# Designing an antibody Fv against ribosomal protein L29

The target is 50S ribosomal protein L29 from Candidatus Nomurabacteria.

Target sequence: MKENNNIERNTNFDFKLPKSFKSTEDAEEFGKNATQKQIEVLKTRREQLLIEFQEEMKKSRNQKAANIATQAQFCREAFEAYEKKLKSIK

Starting Fv, with heavy (H:) and light (L:) chains each numbered sequentially: VH: EVQLVESGGGLVQPGGSLRLSCAASGFPNSFLGFHWVRQAPGKGLEWVASISLLLEKISYADSVKGRFTISADTSKNTAYLQMNSLRAEDTAVYYCARLDLSDDPDENSTDYWGQGTLVTVSS VL: DIQMTQSPSSLSASVGDRVTITCRASQSIYNNLAWYQQKPGKAPKLLIYSASTLESGVPSRFSGSRSGTDFTLTISSLQPEDFATYYCQQDDYDRVPWTFGQGTKVEIK

Every binding outcome comes from scoring a predicted interface, so neither structures nor outcomes are measured.

## CDR-H3 and the light-chain loops

The first candidate combines H:Asp103Glu with L:Asn32Ser. H:Asp103 has a backbone hydrogen bond with target Gln63, while L:Asn32 only grazes target Met57 and Lys58. The pair is predicted to strengthen binding and becomes the parent, the design on which further mutations are made. H:Glu103 keeps the backbone bond, lies against target Ala66 and Thr70, and hydrogen-bonds to Thr70. L:Ser32 just brushes Met57. Target Arg61 also gains a contact with H:Leu99 and a salt bridge with H:Asp111. Glutamate's longer reach may help, but neither mutation is tested alone.

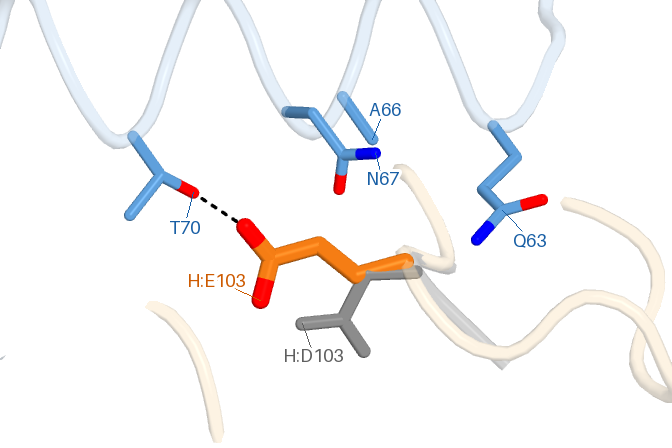
H:Asp103Glu beside target Gln63, Ala66, Asn67 and Thr70, with the old side chain gray, the new one orange and target residues blue. The close-ups each come from a single predicted structure, whose polar contacts are dashed; the text goes by what most predictions agree on, which may be fewer bonds.

H:Glu103Ser with L:Tyr93Trp replaces that glutamate and a tyrosine resting on target Phe53. Predicted binding is about the same, and the parent stays. H:Ser103 retains the Gln63 backbone bond but trades target Ala66 and Thr70 for Asn67, while L:Trp93 meets target Met57. H:Pro105 loses its contact with Gln63, and L:Arg95 no longer sits near the similarly charged target Lys58. Gains and losses may cancel.

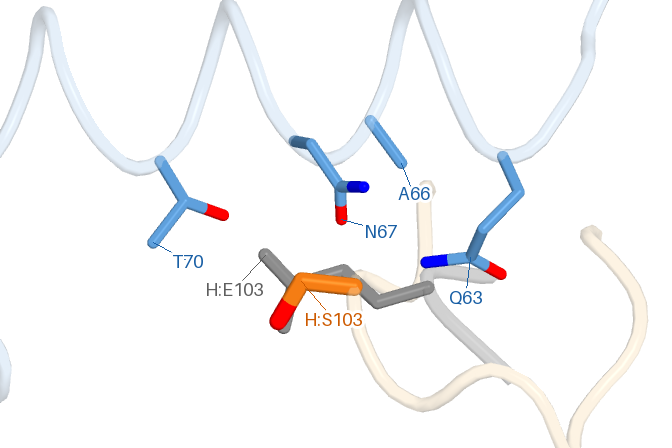
H:Glu103Ser with target Gln63, Ala66, Asn67 and Thr70.

H:Ser102His alters a residue in marginal contact with target Asn62, Gln63 and Ala66. The candidate is inferior by the score and is dropped. Histidine only skims Gln63 and Ala66, and H:Phe31 picks up target Thr70. These contacts do not explain the decline, though the loop may accommodate a small residue more easily.

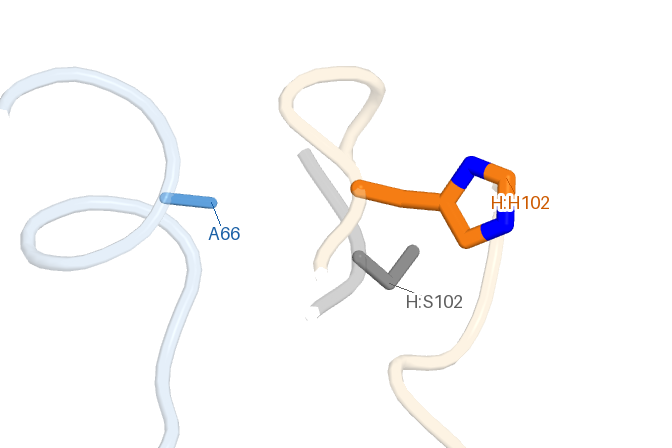
H:Ser102His near target Ala66.

H:Pro105His replaces a proline that sits against target Gln63. Predicted binding is far weaker, so the proline stays. The model cannot place this candidate reliably, leaving no contacts to interpret. Proline restricts the backbone, and its role in shaping CDR-H3 may matter more than its contact.

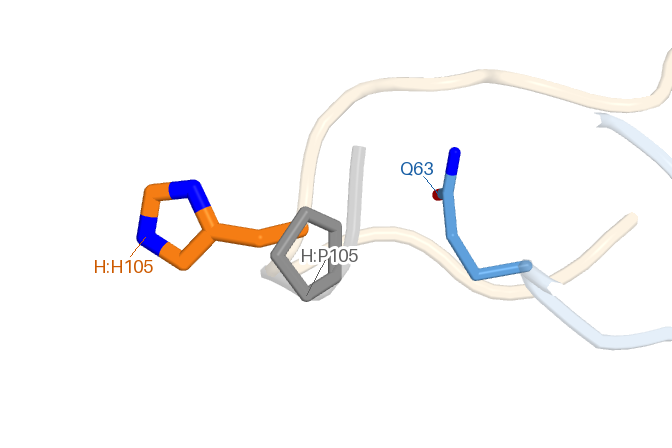
H:Pro105His near target Gln63.

L:Pro97Leu changes a CDR-L3 proline with no consistent target contact. The mutation is expected to enhance affinity and is carried forward. Leucine also stays off the target, but its neighbors rearrange. L:Tyr93 exchanges its contact with target Phe53 for a backbone hydrogen bond with target Gln54. Target Lys58 gains a salt bridge with L:Asp94 and is no longer close to the positive L:Arg95. The benefit is probably indirect, through a loop shape that pairs charges better.

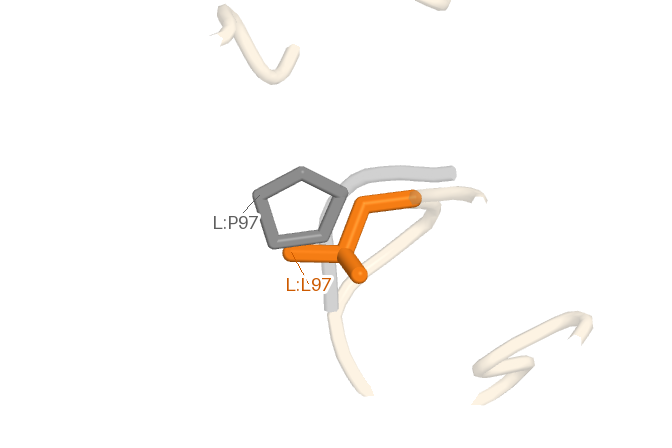
L:Pro97Leu, with no target residue close enough to draw.

## CDR-H2 and CDR-H1 against the target helices

H:Leu54Tyr replaces a leucine that nestles among target Leu50, Phe53 and Ala69 and has a backbone hydrogen bond with target Arg46. By the model, this candidate is far less likely to bind, and it is set aside. No dependable binding arrangement emerges. A bulky ring with a polar tip probably fits this hydrophobic patch poorly.

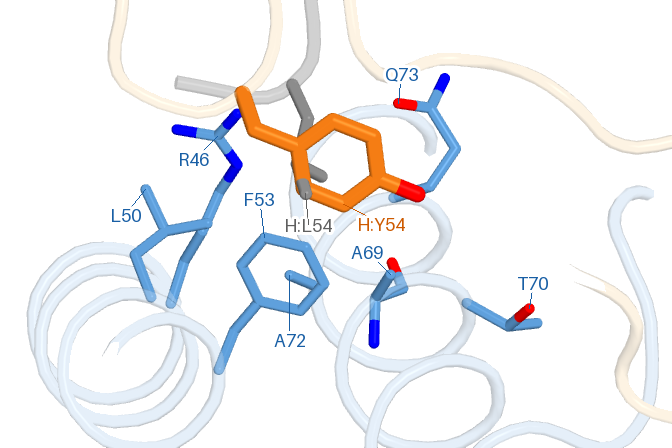
H:Leu54Tyr among target residues including Arg46, Leu50, Phe53 and Ala69.

H:Leu55Glu changes the adjacent leucine, which touches target Leu50 and Gln54. It is predicted to weaken binding greatly, and the parent is retained. The modelled complex is too uncertain to assign contacts. A likely cause is the cost of removing water from a charged group beside Leu50.

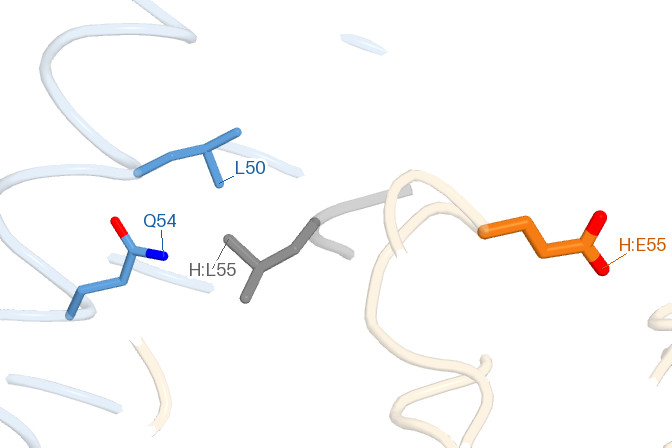
H:Leu55Glu laid onto the parent's pose, with target Leu50 and Gln54.

H:Phe31Tyr adds a hydroxyl to a ring lying on target Ala69 and Gln73. The candidate is superior by the score and becomes the parent. Tyrosine preserves both contacts and adds a hydrogen bond to target Thr70, which plausibly accounts for the gain.

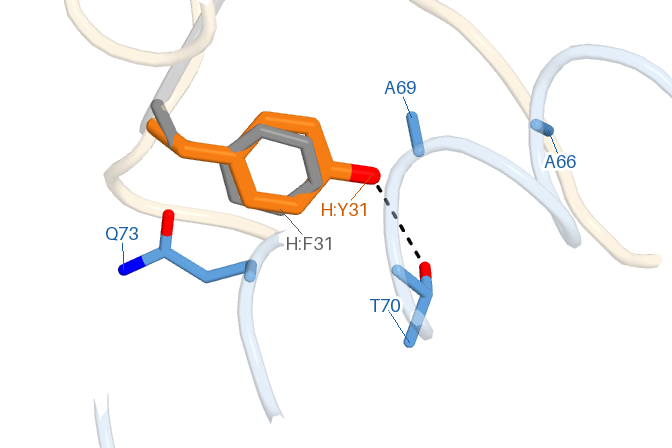
H:Phe31Tyr with target Ala66, Ala69, Thr70 and Gln73.

## The light chain around target Lys58 and Arg61

L:Tyr30Asn replaces a CDR-L1 ring that leans on target Lys58. Predicted binding is essentially unchanged, so the parent stands. Asparagine also reaches Lys58, suggesting that this contact does not require an aromatic residue.

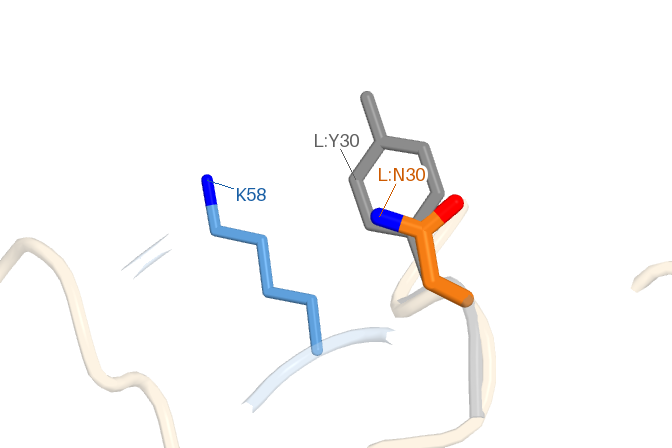
L:Tyr30Asn beside target Lys58.

L:Tyr49Glu with L:Glu55Gln changes a framework tyrosine touching target Arg61 and a CDR-L2 glutamate with no lasting target contact. The pair is level with the parent by the score and is not kept. L:Glu49 still lies against Arg61, and L:Gln55 remains uninvolved. No salt bridge appears between L:Glu49 and the arginine, perhaps explaining why the opposite charge brings no evident gain.

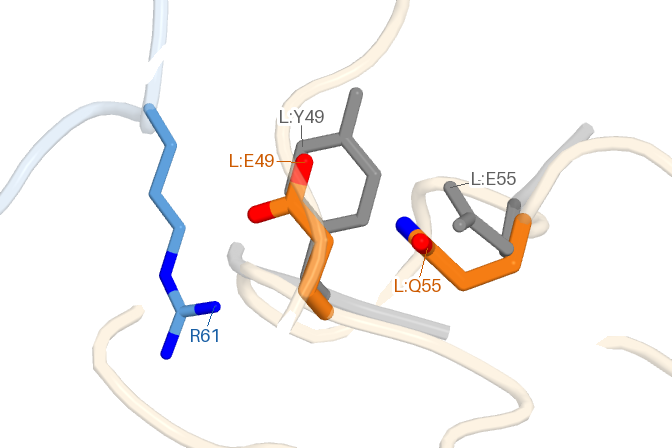
L:Tyr49Glu and L:Glu55Gln with target Arg61.

L:Glu55Gln alone neutralizes that same noncontacting glutamate. Expected affinity stays about the same, as does the choice of parent. Glutamine does not engage the target, although H:Ser109 gains a hydrogen bond to target Arg61. The charge at this light-chain position seems to matter little.

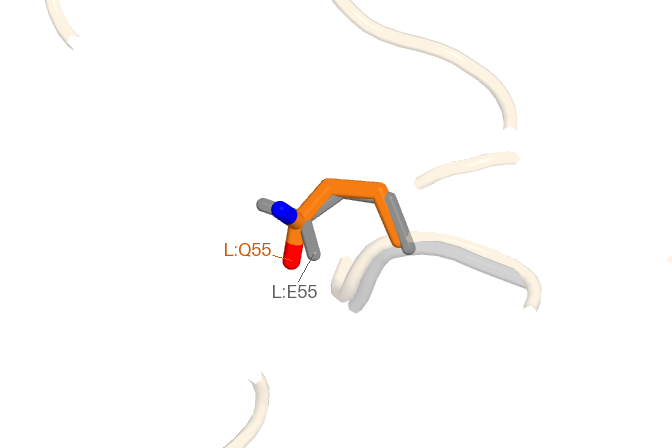
L:Glu55Gln, with no target residue near enough to show.

L:Tyr30Asn with L:Tyr49Glu replaces both tyrosines, which touch target Lys58 and Arg61 respectively. By the model, the candidate is about as likely to bind as the parent, which remains in place. Each new residue keeps its predecessor's contact, so neither ring appears essential.

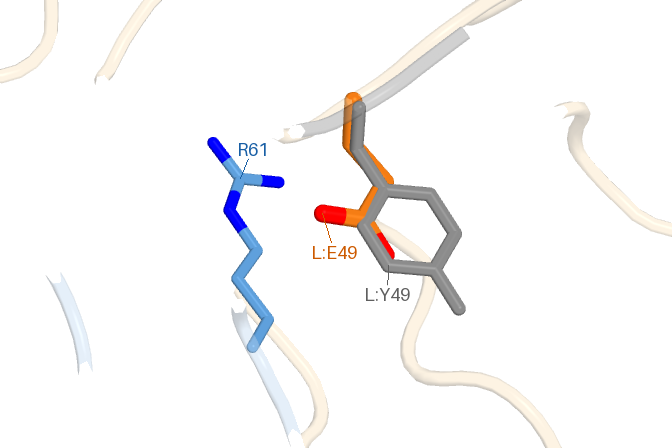
L:Tyr49Glu beside target Arg61.

## Heavy-chain leucines in CDR-H2 and CDR-H3

H:Leu55Phe puts an aromatic ring where leucine meets target Leu50 and Gln54. It is expected to reduce affinity and is not adopted. Phenylalanine keeps both contacts and adds target Phe53. Elsewhere, L:Tyr93 loses its contact with target Lys58, and L:Asp94 is no longer near the like-charged target Glu55. The larger side chain may change how the Fv sits, so extra local contact need not improve the whole interface.

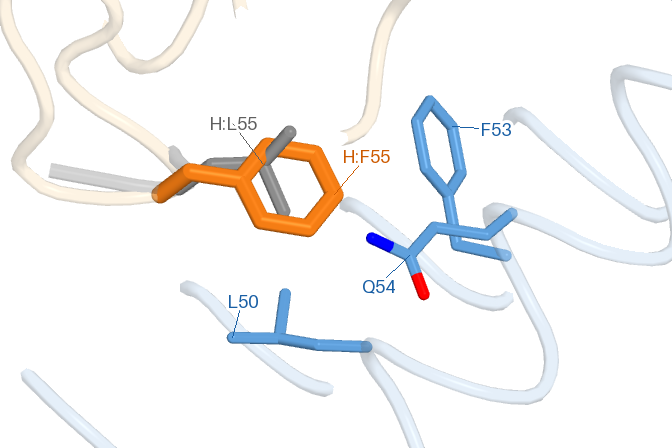
H:Leu55Phe with target Leu50, Phe53 and Gln54.

H:Leu99Ile with H:Leu101Asn changes two CDR-H3 leucines. H:Leu99 touches target Arg61, and H:Leu101 lies among target Phe53, Met57 and Ala66. Predicted binding is much weaker, and both leucines stay. The Fv shifts on the target, and neither new residue holds a stable contact. A polar asparagine in a hydrophobic site is a plausible cause, but its effect cannot be separated from the isoleucine's.

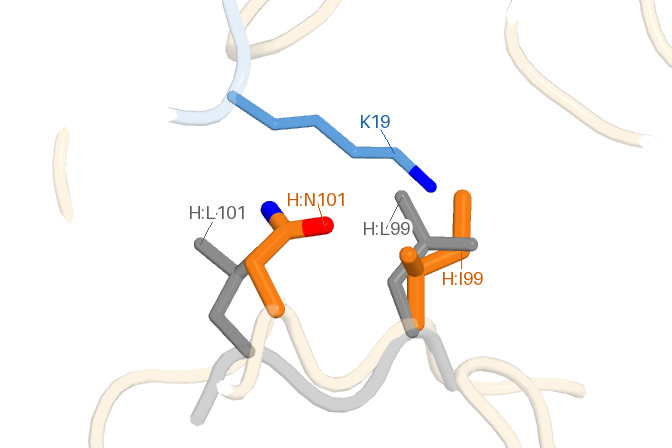
H:Leu99Ile and H:Leu101Asn, with the parent laid onto the new pose and target Lys19 shown.

H:Leu55Tyr with H:Leu101Pro replaces the leucine on target Leu50 and Gln54 and the one on target Phe53, Met57 and Ala66. The candidate is far inferior by the score and is discarded. The model finds no trustworthy placement for it. Tyrosine may be too bulky, and proline may distort CDR-H3, but their separate effects are unknown.

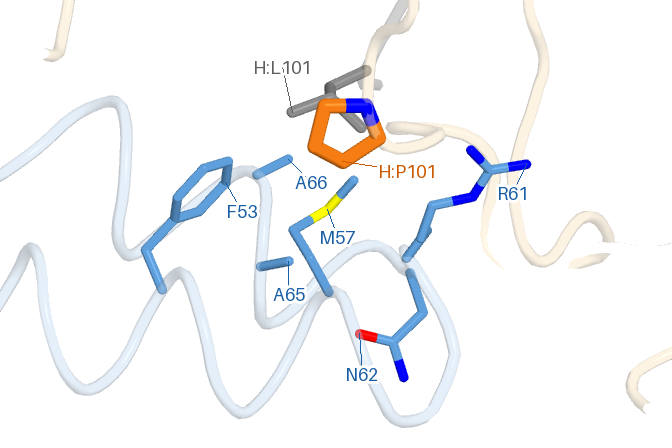
H:Leu101Pro among target residues including Phe53, Met57, Arg61 and Ala66.

## The whole interface

The best design carries H:Phe31Tyr, H:Asp103Glu, L:Asn32Ser and L:Pro97Leu. Its predicted binding is far stronger than that of the starting Fv, and its interface is modelled with moderate confidence.

Final sequence: VH: EVQLVESGGGLVQPGGSLRLSCAASGFPNSYLGFHWVRQAPGKGLEWVASISLLLEKISYADSVKGRFTISADTSKNTAYLQMNSLRAEDTAVYYCARLDLSEDPDENSTDYWGQGTLVTVSS VL: DIQMTQSPSSLSASVGDRVTITCRASQSIYNSLAWYQQKPGKAPKLLIYSASTLESGVPSRFSGSRSGTDFTLTISSLQPEDFATYYCQQDDYDRVLWTFGQGTKVEIK

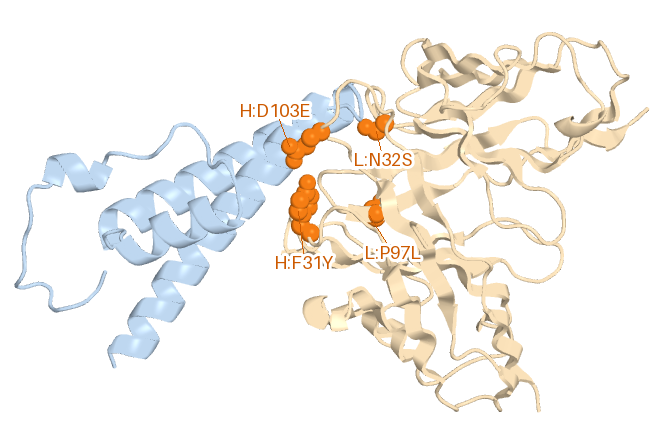
The final complex, with the target pale blue, the binder pale orange and side chains that differ from the start as orange spheres.

The predictions favor leucines at H:54, H:55 and H:101, covering the hydrophobic helical surface formed by target Leu50, Phe53, Met57, Ala66 and Ala69. Beside this patch, they favor side chains that both pack and hydrogen-bond to target Thr70: H:Tyr31 and, less certainly, H:Glu103. CDR-H3 scores better with H:Ser102 and H:Pro105 than with histidine at either position.

Around the edge, acidic residues meet basic ones, with H:Glu56 on target Arg76 and L:Asp94 on target Lys58. Leucine at L:97 appears to support the latter pairing indirectly. L:30, L:49 and L:55 tolerate the polar substitutions tried.

The predictions argue against aromatic bulk at H:54 or H:55 and negative charge at H:55. On the evidence of paired mutations only, asparagine and proline at H:101 are also best avoided.